Interviewer: How does a nanobody grip a mostly helical surface where arginines and glutamates lie among hydrophobic side chains? That is the problem posed by small ribosomal subunit protein bS20, from the Bacteroidota/Chlorobiota group.

The target sequence is: MPQHASAVKRVRQSAARRLRNREHRSRMRTMVKRLLQTEDASVAKDLYPETQAYLDRLVTKGIIHRNKSAHYKSQISLHLNKVAR

The starting nanobody is: QVQLVESGGGMVQPGGSLRLSCAASGFTFIYYNMSWVRRAPGKGPEWVSTIKFGGGSTSYAESVEGRFTISRDNAKNTLYLQMNSLKPEDTALYYCAKDIIFGGPGEYDYWGQGTQVTVSS

Predicted structure:
């Protein structure tokens, strides 16, 4: 059970959460970018499950909207199909 | 299976330099913040330095700032710690540690066996 929060305590907890969420969104962008820039089919295939799971987890935690996750998943799938040729 | 293997420790005189390495496998290295943590004789673990995912920003404990440099080679899945101007108080077992993405600050899920650094006159 979290301790009782004062108004100051709630503001500090909210600020810390915003910083963590910003880092998560930045990591998401790094993961997606790395996968989309990878031309090696084997490497792209290895990165795909972790990137997809991370996107799903971010939606579950409310850090990104499911529409944004669906957009990135579509880009990733198309790229995987492209490099697998 | 995650593995972290530290190397590069040894004995050195005060003012000397060492470069530690940590070979990582079993996970996508570039996605994780990586840290160096040390344990001096009879003391608990002390955070030394962290480098964020990708080629991310670095941070250092005040006791080592300006003397130590953390870096990573994401192509070789290797973490480094360049230690300059070594002091006897830097004597410790140095561990490479993998951060937990959804964990709190200073939380690690894996670390290696450690590599011993001994600074003596």
């Amino acid at each position: 059970m979290p301790q009782h929060a004062s108004a100051v305590k709630r503001v500090r907890q909210s600020a810390a959460r915003r910083l963590r969420n910003r880092e998560h969104r930045s990591r998401m962008r790094t993961m997606v970018k790395r996968l989309l820039q990878t031309e090696d089919a084997s490497v792209a295939k290895d990165l795909y499950p972790e990137t997809q799971a991370y996107l799903d987890r971010l939606v579950t935690k409310g850090i990104i909207h499911r529409n944004k996750s669906a957009h990135y998943k579509s880009q990733i799938s198309l790229h995987l199909n492209k490099v697998a040729r | 299976q995650v593995q972290l293997v530290e190397s590069g420790g040894g004995m050195v005189q005060p003012g000397g330099s060492l470069r530690l390495s940590c070979a990582a496998s079993g996970f996508t290295f570039i996605y994780y913040n990586m840290s160096w943590v040390r344990r001096a004789p009879g003391k608990g673990p002390e955070w030394v330095s962290t480098i964020k995912f990708g080629g991310g920003s670095t941070s250092y404990a005040e006791s080592v700032e300006g003397r130590f440099t953390i870096s990573r080679d994401n192509a070789k899945n290797t973490l480094y710690l360049q230690m300059n101007s070594l002091k006897p108080e830097d004597t410790a077992l140095y561990y490479c540690a993998k951060d937990i993405i959804f964990g709190g600050p200073g939380e690690y899920d894996y670390w290696g066996q450690g590599t011993q650094v001994t600074v003596s006159s």

Designer: Every structure and outcome here is a computed prediction, plausible but untested by experiment. Numbering runs sequentially along each chain, with no antibody scheme. At the start, the binder's CDR1 reaches target R34 and E50, CDR2 lies by target E23, and CDR3 meets the surface around target Y54.

Interviewer: What does I30E/Y31F do in CDR1?

Designer: Predicted binding is greatly improved, and this candidate becomes the baseline. Binder I30 only rests against target R34, whereas glutamate adds a salt bridge. Binder F31 keeps the tyrosine's backbone hydrogen bond to target R27 and its packing on M31, L47 and E50, and also touches R34. Elsewhere, binder K52 gains packing against target E23. Charge pairing and a less polar ring may both help, but their effects aren't separated.

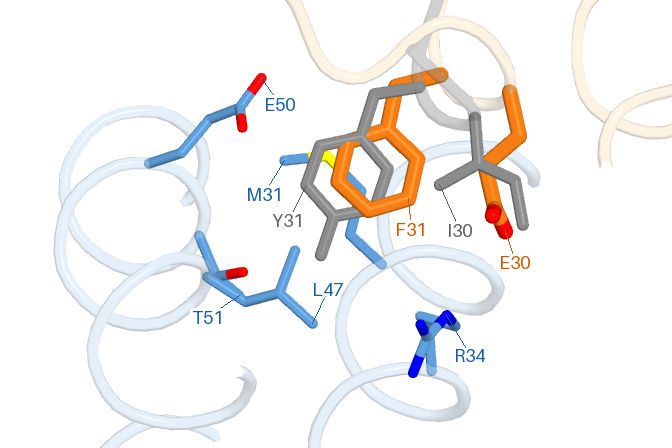
I30E/Y31F, with old side chains gray, new ones orange, and target M31, R34, L47, E50 and T51 blue. The close-ups each come from a single predicted structure, whose polar contacts are dashed; the discussion ignores those that don't recur across predictions.

Interviewer: And E30Q?

Designer: Predicted affinity is far lower. Glutamine is similar in size but lacks the charge that pairs with target R34, and the binder has no reliable placement. That suggests the salt bridge matters.

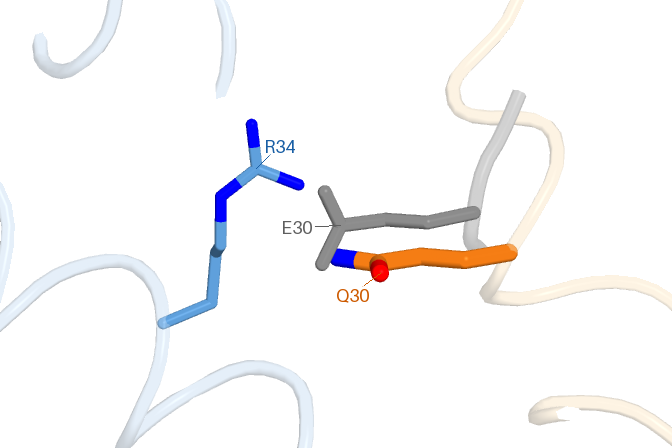
E30Q beside target R34.

Interviewer: What about F102M, in CDR3?

Designer: It is a poorer predicted binder. The phenylalanine nestles among target H24, Y54, R57, L58 and K61. Methionine loses K61 while keeping the rest, and the binder shifts. A flexible chain probably fills this space less well than a flat ring.

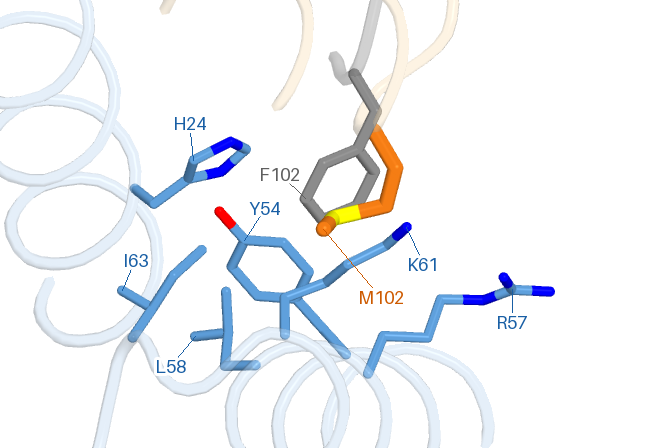
F102M among target H24, Y54, R57, L58, K61 and I63.

Interviewer: How does F102Y fare?

Designer: Predicted binding is sharply reduced. The phenylalanine's fit around target Y54 and L58 gives way to an uncertain arrangement. Only a hydroxyl is added, so it may crowd the site or be costly to bury.

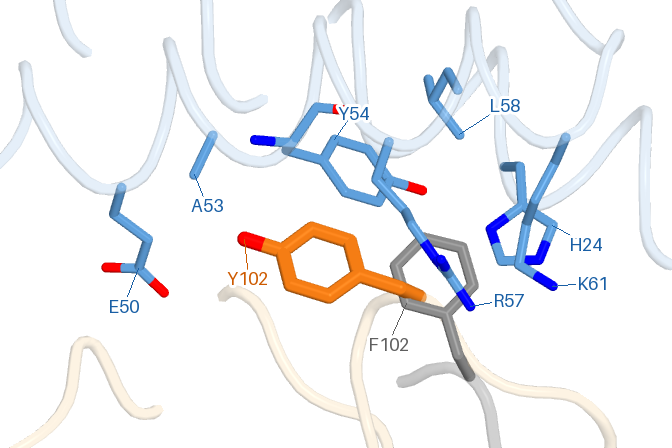
F102Y with target residues including H24, Y54, R57 and L58.

Interviewer: And next door, I101Q?

Designer: This mutation is predicted to diminish binding greatly. Glutamine touches target R27 and Y54 just as isoleucine does, so the contacts alone don't explain it. The binder does shift, and a polar amide may suit those surfaces less than a branched hydrocarbon.

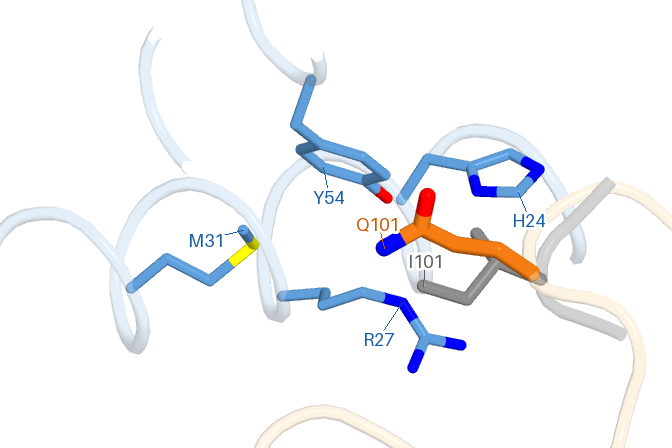
I101Q near target H24, R27, M31 and Y54.

Interviewer: What happens with G54D, in CDR2?

Designer: It is predicted to boost binding, and it joins I30E/Y31F in the baseline. The glycine has no lasting target contact, and aspartate only grazes target S26, which hardly explains the gain. Added negative charge may suit this basic target.

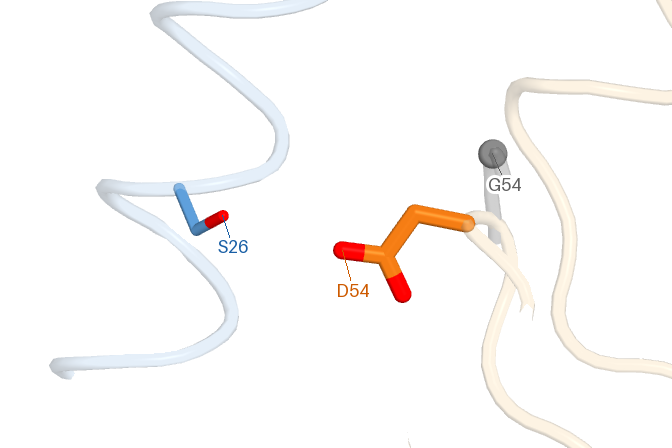
G54D beside target S26.

Interviewer: What about E30D/F102Y?

Designer: That candidate is a much poorer predicted binder. Its placement is too uncertain to show either the bridge to target R34 or the packing around target Y54. Aspartate keeps the charge with a shorter reach, but F102Y is damaging alone, so E30D can't be judged.

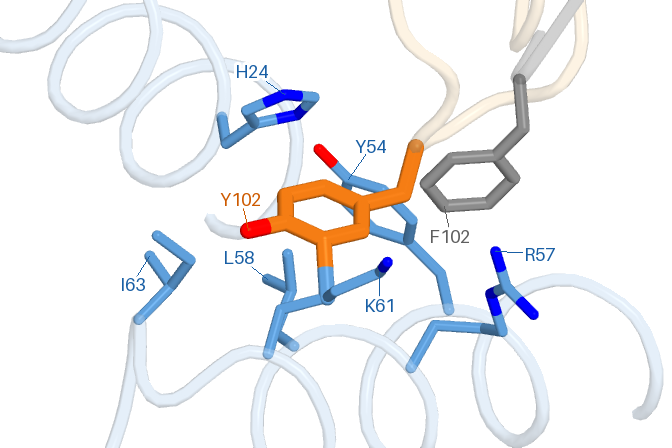
F102Y amid target H24, Y54, R57, L58, K61 and I63.

Interviewer: Back in CDR1, what does F31L do?

Designer: Predicted affinity is lower. Leucine retains the backbone hydrogen bond to target R27 and contact with M31, but loses target L47 and E50. The larger ring seems better able to span this patch.

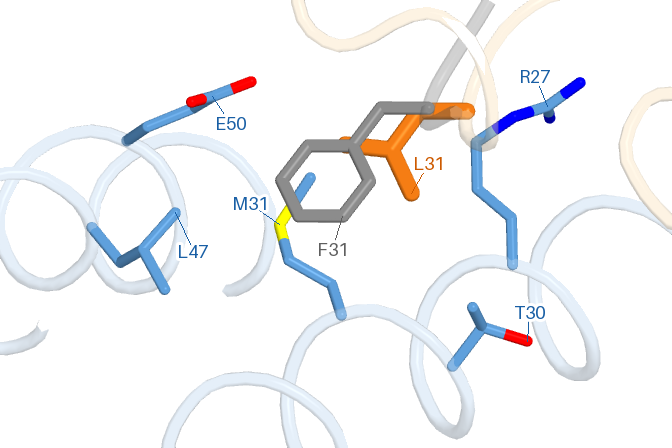
F31L with target R27, T30, M31, L47 and E50.

Interviewer: And E30N?

Designer: Predicted binding is greatly reduced. Asparagine is shorter and neutral, so it cannot form the salt bridge to target R34, and no dependable complex emerges. This echoes the glutamine result.

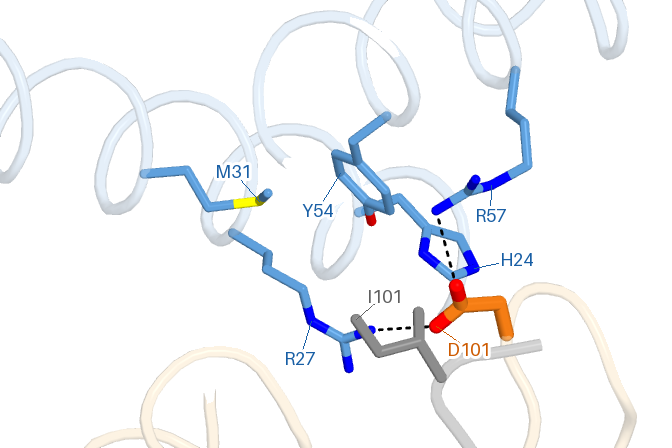
I101D is shown separately below.

Correction aside, the aspartate mutation belongs first.Interviewer: Then take I101D, which precedes E30N on the same baseline. How does it fare?

Designer: Predicted affinity is far lower. The isoleucine's packing on target R27 and Y54 gives way to no settled arrangement. Even beside an arginine, this position seems to favor a hydrophobic side chain over an acid.

Interviewer: And where does E30N leave the baseline?

Designer: It stays as it is, with binder E30 paired to target R34.

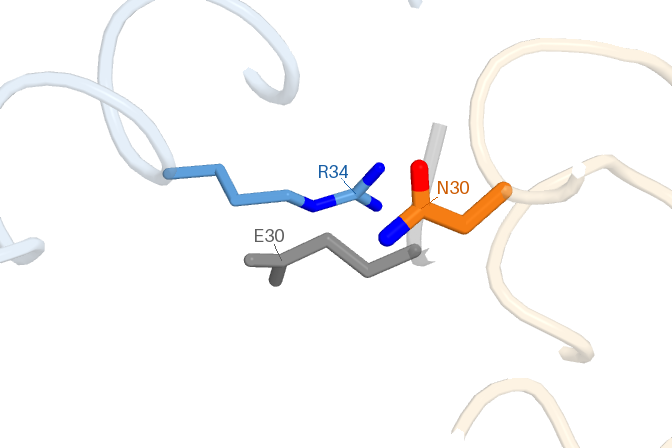
E30N beside target R34.

Interviewer: What does K52E do in CDR2?

Designer: It is predicted to diminish binding severely. Binder K52 lies against target E23 and forms a salt bridge with it. With glutamate the binder cannot be placed reliably, plausibly because like charges now face each other. Added negative charge evidently doesn't suit every position.

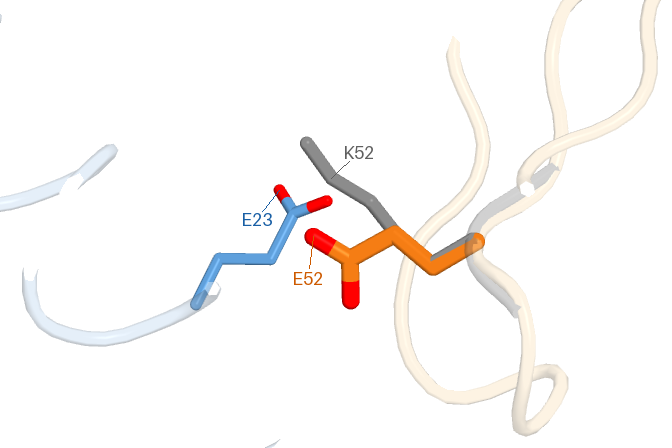
K52E, laid onto the baseline's pose, beside target E23.

Interviewer: How about E30I/I100R?

Designer: Predicted binding is strongly reduced. Isoleucine touches target R34 but gives up the salt bridge. Binder position 100, in CDR3, makes no persistent target contact as either residue. The lost bridge is the likelier cause, though the arginine may contribute.

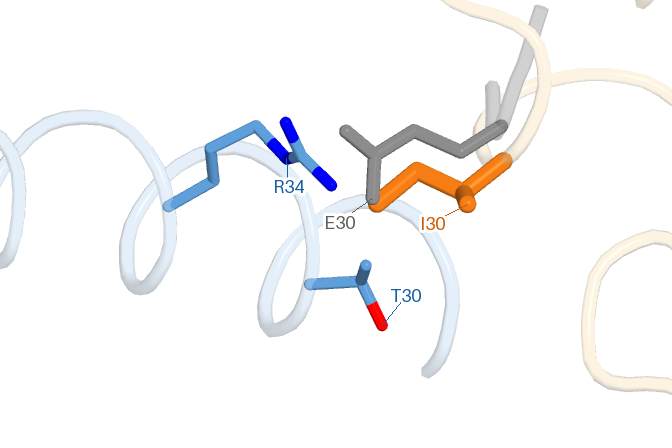
E30I near target T30 and R34.

Interviewer: And N33Y, in CDR1?

Designer: This is a far poorer predicted binder. The small asparagine hydrogen-bonds to target E23 and R27, while tyrosine leaves the binding mode unresolved. Its ring is probably too bulky for that polar junction.

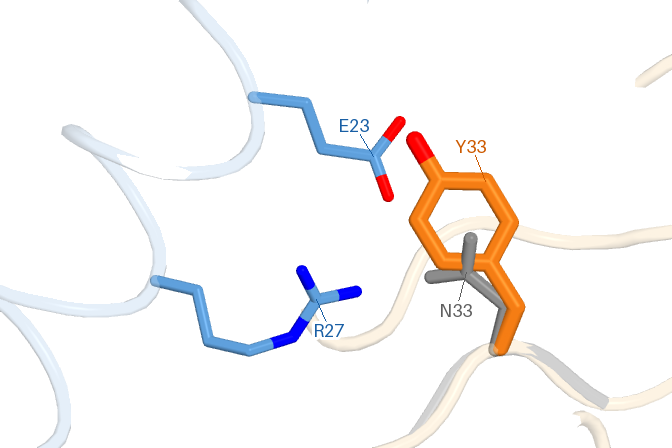
N33Y, superimposed on the baseline's pose, with target E23 and R27.

Interviewer: What comes of F53W/F102D?

Designer: Predicted affinity is much lower. In the baseline, CDR2's F53 lies across target E23, S26, R27 and T30, and binder F102 fills the patch around target Y54. The candidate has no trustworthy fit. Tryptophan may be too large, and aspartate swaps a nonpolar ring for a charge, but the blame can't be apportioned.

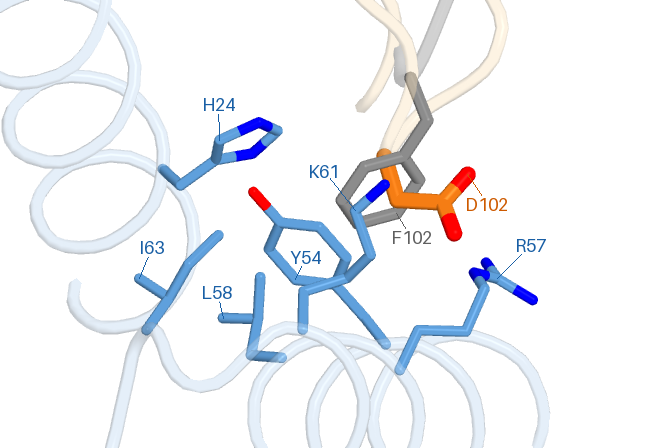
F102D among target H24, Y54, R57, L58, K61 and I63.

Interviewer: And F102Q alone?

Designer: Predicted binding is heavily reduced. No clear arrangement replaces the ring's contacts around target Y54 and L58. Since methionine costs less than glutamine or tyrosine, nonpolar character appears to matter here along with shape.

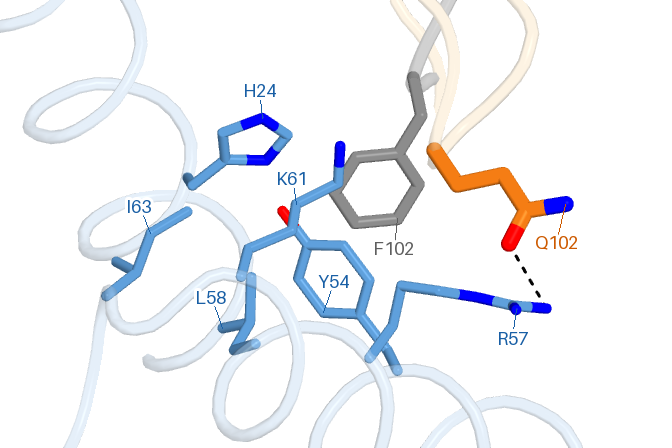
F102Q with target H24, Y54, R57, L58, K61 and I63.

Interviewer: What about F53Y?

Designer: It is a poorer predicted binder. Tyrosine adds hydrogen bonds to target S26 and the R27 backbone, and still rests on R27 and T30, but loses packing against target E23 and S26. The binder shifts, and its Y32 gains packing on target E50. The new bonds apparently don't repay the altered fit.

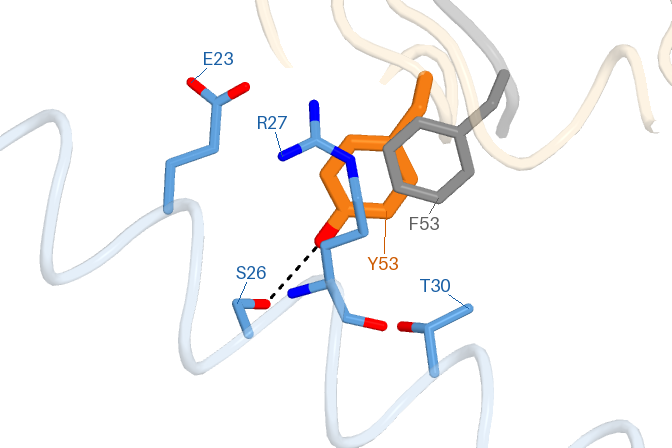
F53Y beside target E23, S26, R27 and T30.

Interviewer: How does K52S/F53M fare?

Designer: The pair is predicted to diminish binding greatly. Serine removes the charge that pairs with target E23, methionine replaces the ring lying along that helix, and the binder's position becomes uncertain. Either loss could be responsible.

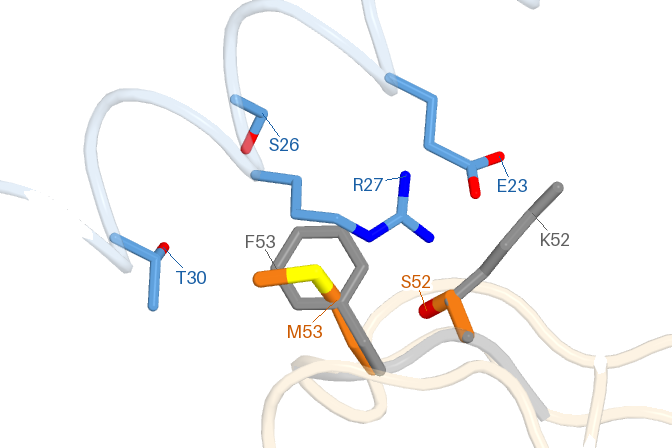
K52S/F53M, overlaid on the baseline's pose, with target E23, S26, R27 and T30.

Interviewer: Which design is best overall?

Designer: The one carrying I30E/Y31F/G54D. Its predicted binding is greatly improved over the start, though confidence in the modelled interface is only moderate.

Its sequence is: QVQLVESGGGMVQPGGSLRLSCAASGFTFEFYNMSWVRRAPGKGPEWVSTIKFDGGSTSYAESVEGRFTISRDNAKNTLYLQMNSLKPEDTALYYCAKDIIFGGPGEYDYWGQGTQVTVSS

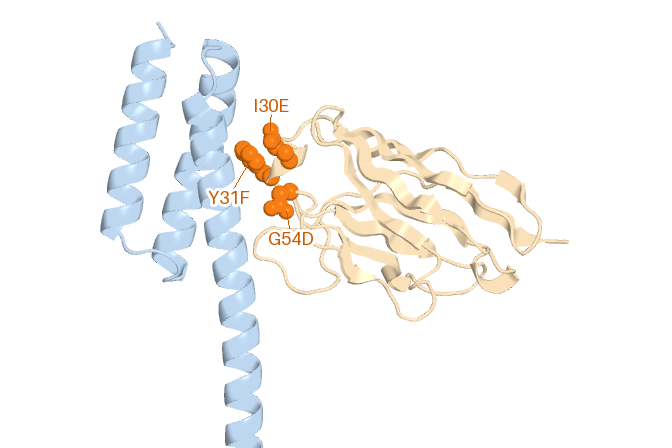
The whole final complex, with the target pale blue, the binder pale orange and the I30E/Y31F/G54D side chains as orange spheres.

Interviewer: So what does this target want from a binder?

Designer: The predictions favor locally matched charges, with binder E30 facing target R34 and binder K52 facing target E23. Aspartate at binder position 54 also helps, for less clear reasons. They favor nonpolar packing from binder F31 on target M31 and L47, binder F53 along the helix from target E23 to T30, and binder I101 and F102 around target Y54. A small polar side chain at binder position 33 links target E23 and R27. Binder T28 and Y32 hydrogen-bond to target E50, although no mutation tests them.

The predictions argue against neutralizing binder E30, reversing the charge of K52, putting a bulky ring at 33, trading the rings at 31 or 102 for aliphatic chains, or adding polar groups at 53, 101 or 102.